Biochemist: The target is a bacterial MoaD/ThiS family protein: MKVEVSLYGSLARYLPEGTQGRTVVLDCPDGATVEQVIDQLGIPKPYPTMLLVNGIHADPDTPLNEGDPLALFPPLAGGYNGVPMPKTADCDE

The starting design is an 82-residue minibinder: SEEAIIARKIEKTIREIARLLGEKVGISEKEVRRKLRRVAKKKGLRISLILLRKLKLLVRHTKKPDEIKDIYEGFVKIMLAQ

This is the structural model for those sequences.
């Protein structure tokens, strides 16, 4: 199964060497989920802030189909230097 | 109604994103509002609010203007594609 993955912002660092642009086509097992594709790219947790499959908001356990476009946007919870990131992003609702 | 509340939150969020993009990147606030209102019309109220709040936080907490622009333009392109 082939999936087209586009990485935005700081996530571009996880594109395979020699990739032109921001998009790579991955060979994935049939029925692979978004989180399995994230893992295959070597992207560490926390998960990207937005996971878009065919322009639609998706969850990490969302299964992918042949040729699906997947777009990933950088995480917010990256306070790795001991400085807390704002926690209110999804909790303001 | 619940729909009216969500619509007001969407408009508030769009205005905040436009202000941040104007400040950090120099993108026209009027154009940002126009494009994000089109996204909200196309994607429906509940999904739009979720995504626009995530976009707002990305724009607010990303430091490099080039990365902010990349995120914003990518988001709009994906949402408005048919």
């Amino acid at each position: 199964m082939k999936v087209e993955v586009s990485l935005y912002g700081s996530l571009a660092r996880y594109l395979p060497e020699g990739t032109q642009g921001r998009t790579v086509v991955l060979d994935c097992p049939d029925g692979a989920t978004v989180e399995q594709v994230i893992d295959q790219l070597g992207i560490p947790k926390p998960y990207p802030t937005m996971l878009l499959v065919n322009g639609i908001h998706a969850d990490p356990d969302t299964p992918l189909n042949e040729g699906d476009p997947l777009a990933l946007f950088p995480p917010l919870a990256g306070g790795y230097n001991g400085v807390p990131m704002p926690k209110t992003a999804d909790c303001d609702e | 109604s619940e729909e009216a509340i969500i619509a007001r939150k969407i408009e508030k969020t769009i205005r905040e994103i436009a202000r941040l993009l104007g400040e950090k990147v120099g993108i026209s606030e009027k154009e940002v509002r126009r494009k994000l209102r089109r996204v909200a019309k196309k994607k429906g109220l509940r999904i739009s609010l979720i995504l626009l709040r995530k976009l707002k936080l990305l724009v607010r907490h990303t430091k490099k203007p080039d990365e902010i622009k990349d995120i914003y333009e990518g988001f709009v392109k994906i949402m408005l594609a048919q």

Where do they meet?

Structural biologist: Mainly along binder helices 3 and 4, which cover the target's strand residues Tyr8, Thr49, Met50, Leu52 and Phe73 and reach loop residues including Gly9, Arg22, Gly55, His57 and Pro74. None of these binders has been made or assayed, so every structure and outcome is a prediction.

Biochemist: Each round is compared with the best binder so far, the template. What comes of the swaps p.Glu67Asp and p.Ile71Val?

Structural biologist: The design ranks about the same, so the template stays. Both helix 4 side chains shorten by one carbon. Asp67 still touches target Gly9, while Val71 loses that residue but keeps target Phe73 and Pro74.

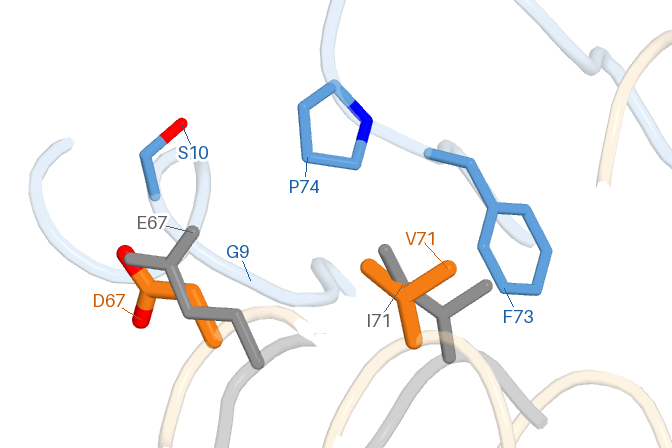
The swaps p.Glu67Asp and p.Ile71Val, with old side chains gray, new ones orange, and target Gly9, Ser10, Phe73 and Pro74 blue. The close-ups each come from a single predicted structure, whose polar contacts are dashed; the text counts only contacts that most of the models share.

Biochemist: What about p.Thr13Lys, in helix 1?

Structural biologist: Predicted affinity is essentially unchanged, and the swap is dropped. Thr13 has no stable partner, whereas Lys13 forms a salt bridge with target Asp92, and binder His61 meets target Met85. A charge pair near the target's chain end may be too exposed to add much.

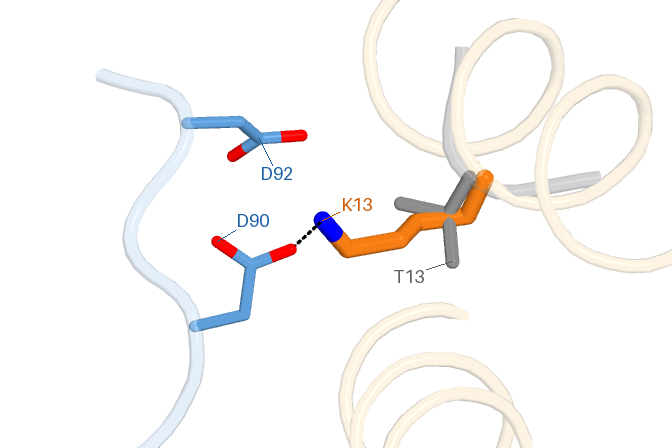
The swap p.Thr13Lys, with target Asp90 and Asp92.

Biochemist: And p.Arg53Tyr, p.Asp70Glu and p.Gly74Trp together?

Structural biologist: That design ranks far worse. Binder position 53 gains a contact with target Cys91, and Glu70 preserves the bonds to target Gly9 and Arg22. Trp74 lies against target Tyr8, which glycine only grazes, but the binder shifts and its Ile78 loses target Leu52. The bulky indole may displace helix 4, though the three effects cannot be separated.

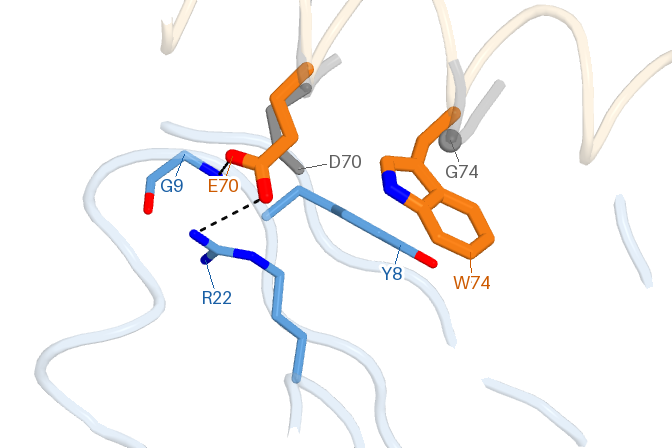
The swaps p.Asp70Glu and p.Gly74Trp, with target Tyr8, Gly9 and Arg22.

Biochemist: What does p.Ile47Glu do in helix 3?

Structural biologist: Predicted affinity increases, and this becomes the template. Isoleucine makes no lasting contact, but glutamate rests against target His57 and hydrogen-bonds to both its backbone and side chain. Binder Ile50 also reaches that histidine, and binder Leu58 gains target Phe73. The carboxylate seems to give this loop hydrogen-bond acceptors that a hydrocarbon cannot.

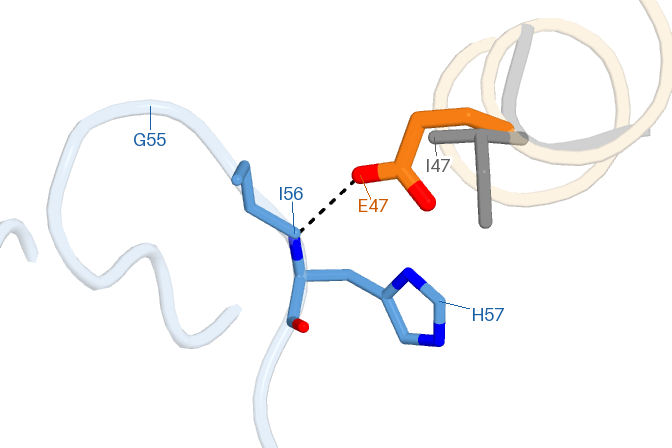
The swap p.Ile47Glu, with target Gly55, Ile56 and His57.

Biochemist: How does p.Val25Ala fare?

Structural biologist: It ranks level with the template and is not kept. Neither side chain engages the target from this helix 1 position.

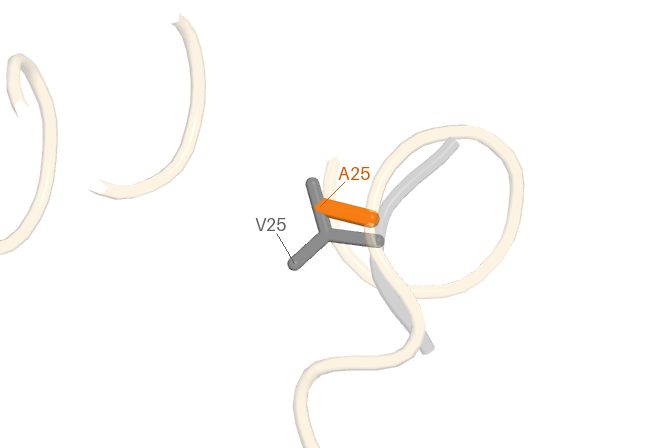
The swap p.Val25Ala, with no target residue near enough to draw.

Biochemist: What happens with p.Ile50Asn and p.Asp70Trp?

Structural biologist: Predicted affinity decreases. Asn50 loses isoleucine's contact with target His57, and binder Glu47 lets go of that histidine too. Trp70 touches target Tyr8, Ala12 and Arg22, but gives up aspartate's salt bridge to that arginine and its hydrogen bond to the target's Gly9 backbone. The new packing apparently fails to repay the lost polar bonds, though either swap could be responsible.

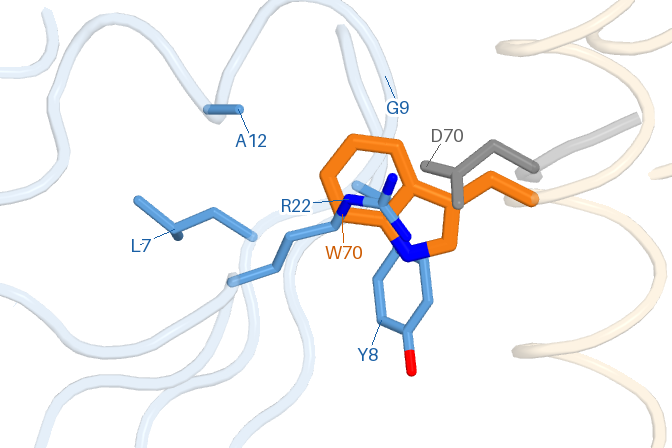
The swap p.Asp70Trp, with target Tyr8, Gly9, Ala12 and Arg22.

Biochemist: And the round combining p.Glu16Lys, p.Ile27Phe and p.Lys35Ile?

Structural biologist: It ranks better, so all three enter the template. They sit in helix 1, a loop and helix 2, respectively, without persistent target contacts before or after. Elsewhere, binder Glu67 gains contact with target Gly9 and hydrogen bonds to the backbone and side chain of target Ser10. The effect may be indirect, and the contacts do not reveal which swap matters.

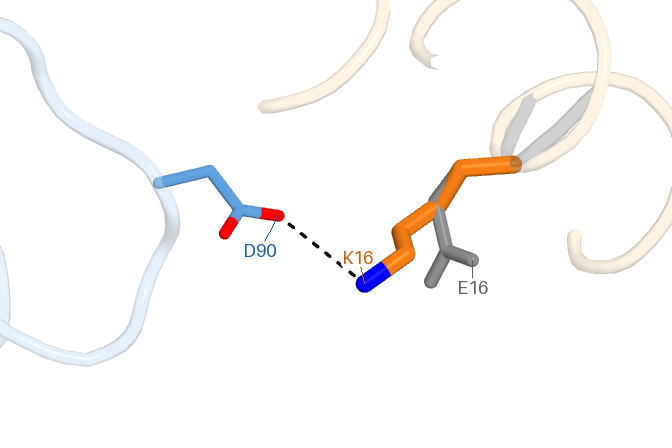
The swap p.Glu16Lys, with target Asp90 and the old binder overlaid on the new pose.

Biochemist: What follows from p.Leu58Ser with p.Ile78Val?

Structural biologist: A large decrease in predicted affinity. In helix 3, Leu58 covers target Thr49, Met50, Phe73 and Pro74, whereas serine offers just a hydrogen bond to that proline's backbone. In helix 4, Ile78 fits against target Tyr8, Leu52 and Phe73, whereas valine only skims the surface. Together, the smaller side chains probably leave this hydrophobic patch poorly covered.

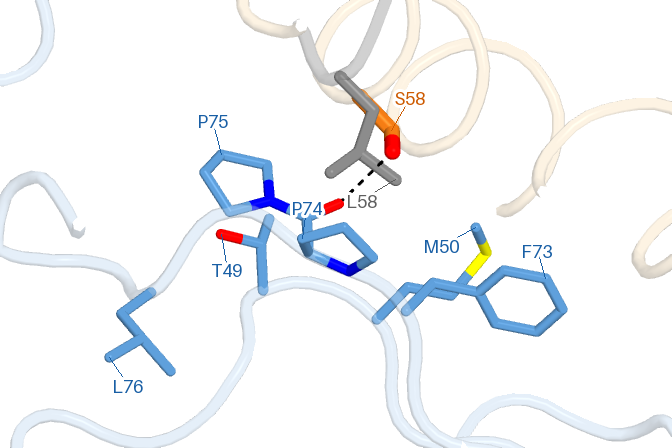
The swap p.Leu58Ser, with target Thr49, Met50, Phe73 and Pro74.

Biochemist: How about p.Glu47Thr and p.Glu67Gly?

Structural biologist: The pair ranks far worse. Glu47 holds target Ile56 and His57, and Glu67 holds target Gly9 and Ser10, but neither replacement keeps a stable contact. Threonine is probably too short, and glycine has no side chain, so two polar anchors disappear at once.

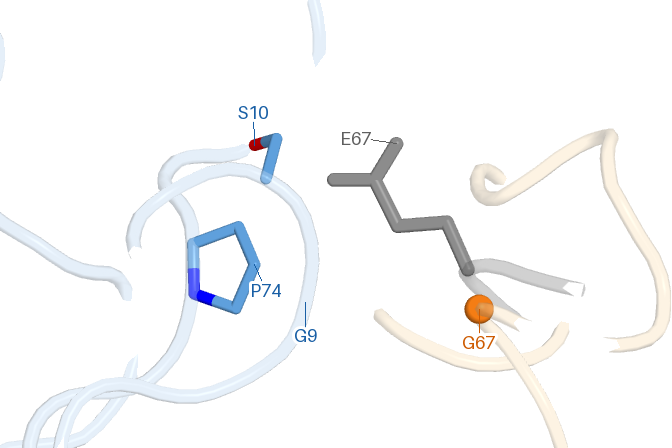
The swap p.Glu67Gly, with target Gly9, Ser10 and Pro74.

Biochemist: What if p.Val25Ala comes with p.Met79Gln?

Structural biologist: Predicted affinity increases, and both swaps join the template. Ala25 still has no target partner. In helix 4, Gln79 trades methionine's packing against target Leu52 and Gly55 for a hydrogen bond to that glycine's backbone, while binder Leu51 loses target Met50. Since p.Val25Ala alone is neutral on an earlier template, glutamine is the likelier contributor, perhaps because its amide suits exposed loop backbone.

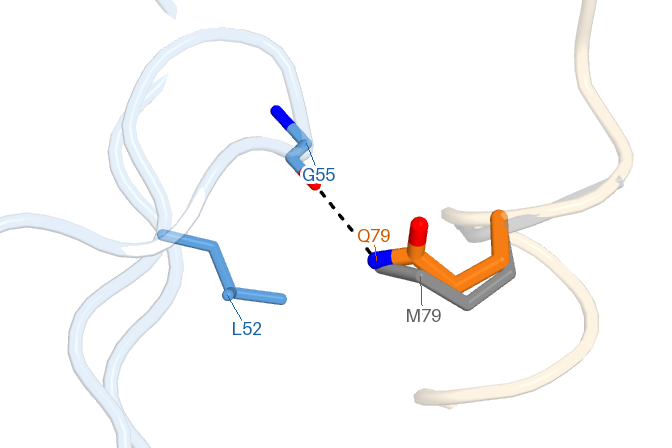
The swap p.Met79Gln, with target Leu52 and Gly55.

Biochemist: Where does p.Lys54Phe, in helix 3, rank?

Structural biologist: Worse than the template. Lysine hydrogen-bonds to the target's Thr49 backbone and lies along target Met50. Phenylalanine touches both, plus target Met85 and Pro86, but its ring cannot make that bond. Binder Glu47 and Leu51 also lose their packing against target His57, so the added surface seems a poor trade.

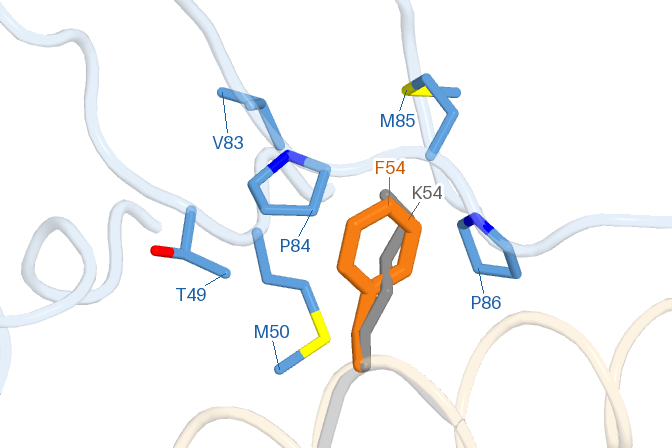
The swap p.Lys54Phe, with target Thr49, Met50, Met85 and Pro86 and the old binder overlaid on the new pose.

Biochemist: And p.Glu47Leu?

Structural biologist: Predicted affinity decreases sharply. Leucine keeps none of glutamate's contacts with target Ile56 and His57, and binder Lys43 loses its hydrogen bond to target Gly55. Isoleucine and threonine also fail to engage here, which suggests that the position needs both reach and hydrogen bonding.

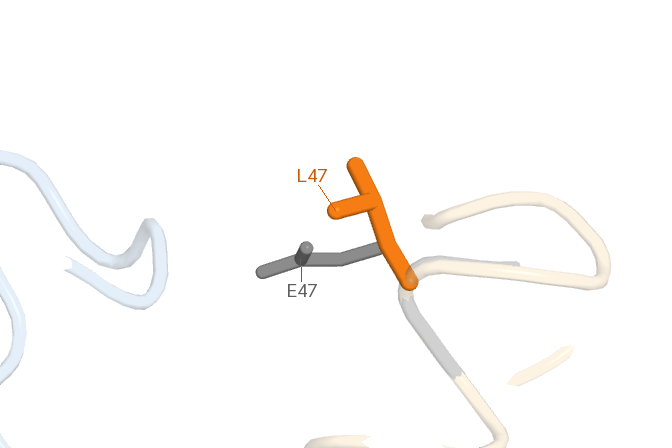
The swap p.Glu47Leu, with the old binder overlaid on the new pose and no target residue near enough to draw.

Biochemist: What does p.Asp70Glu do alone?

Structural biologist: The ranking hardly moves, and the template keeps aspartate. Glutamate loses the hydrogen bond to target Gly9 but retains the salt bridge with target Arg22 and lies against it. Charge may matter more here than exact length.

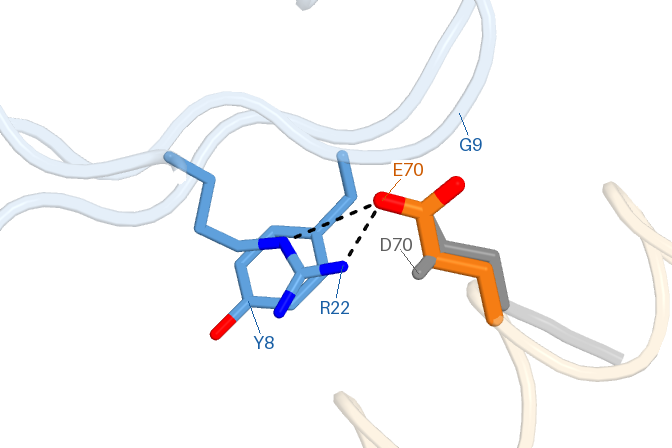
The swap p.Asp70Glu, with target Tyr8, Gly9 and Arg22.

Biochemist: What about p.Lys64Leu, p.Glu67Leu and p.Phe75His?

Structural biologist: This round ranks far worse. The binder cannot be placed reliably, so its new contacts are unknown. In the template, loop residue Lys64 has no regular partner, Glu67 bonds to target Ser10, and Phe75 sits on target Met50 and Phe73. Removing a polar anchor while making a hydrophobic contact more polar is a plausible cause.

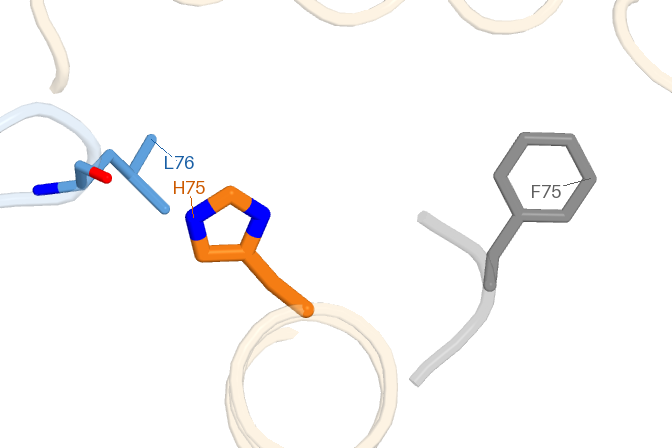
The swap p.Phe75His, with target Leu76 and the old binder overlaid on the new pose.

Biochemist: How does p.Gly74Glu turn out?

Structural biologist: It decreases predicted affinity. Glutamate reaches target Tyr8 and Arg22, where glycine makes little contact, but binder Lys43, Glu67 and Asp70 each lose a hydrogen bond, to target Gly55, Ser10 and Gly9 respectively. As with tryptophan, a larger side chain may keep helix 4 from seating closely.

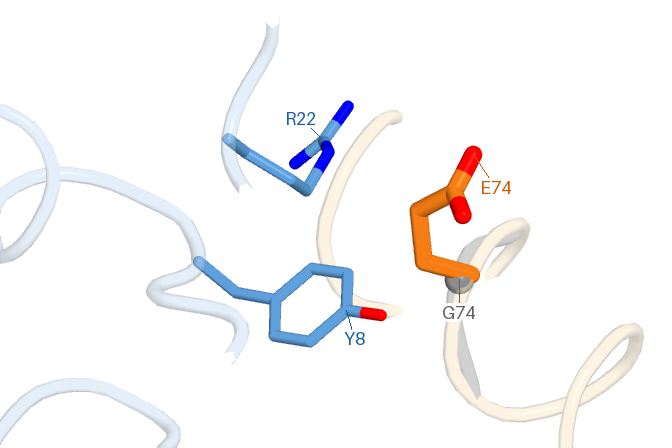
The swap p.Gly74Glu, with target Tyr8 and Arg22 and the old binder overlaid on the new pose.

Biochemist: And p.Ile50Leu with p.Leu51Phe, in helix 3?

Structural biologist: Together they rank far worse. Both positions still touch target His57, and Phe51 adds target Leu52 and Ile56. However, binder Glu47 loses target Ile56 and its bond to the His57 side chain, and binder Lys43 loses target Gly55. Although binder Lys54 now bonds to that histidine, the new shapes may crowd the loop's other partners.

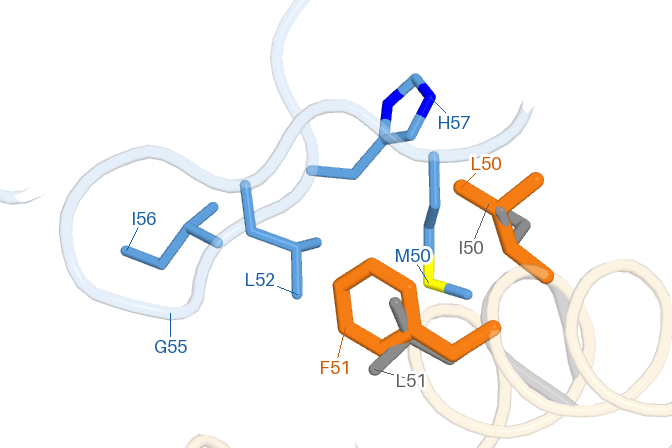
The swaps p.Ile50Leu and p.Leu51Phe, with target Leu52, Gly55, Ile56 and His57 and the old binder overlaid on the new pose.

Biochemist: Which design is best overall?

Structural biologist: The template carrying p.Glu16Lys, p.Val25Ala, p.Ile27Phe, p.Lys35Ile, p.Ile47Glu and p.Met79Gln. It ranks far better than the start, and its interface is predicted with confidence.

Its sequence is: SEEAIIARKIEKTIRKIARLLGEKAGFSEKEVRRILRRVAKKKGLRESLILLRKLKLLVRHTKKPDEIKDIYEGFVKIQLAQ

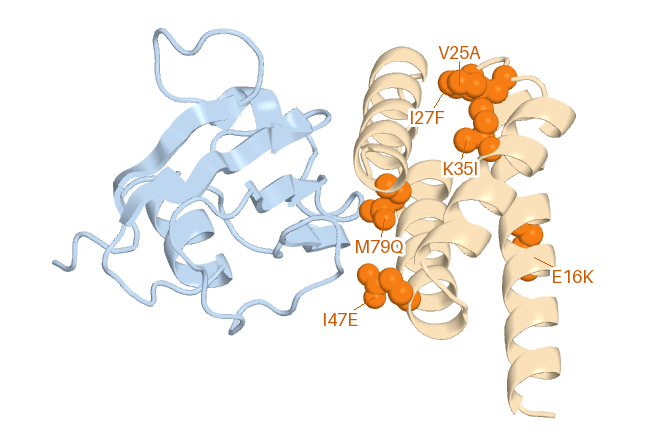
The whole final complex, with the target pale blue, the binder pale orange and side chains that differ from the start as orange spheres.

Biochemist: So what does this target want from a binder?

Structural biologist: The predictions favor a hydrophobic center bordered by well-placed polar groups. Binder Leu58, Ile71, Phe75 and Ile78 cover the patch around target Met50, Leu52, Phe73 and Pro74, with valine apparently tolerated at binder position 71.

At the border, the clearest preference is for glutamate at binder position 47, facing target His57. The predictions also favor binder Lys54 for the target's Thr49 backbone and acidic side chains at binder positions 67 and 70, near target Ser10 and Arg22. Hydrogen-bond donors, binder Lys43 and Gln79, appear to suit the target's Gly55 backbone.

They disfavor enlarging binder Gly74 or replacing polar anchors with hydrophobic groups. Shrinking the central leucine and isoleucine at binder positions 58 and 78, or adding bulk at 51, also looks risky, though that evidence comes from combined swaps. On this surface, extra packing seldom makes up for disrupted hydrogen bonds in the predictions.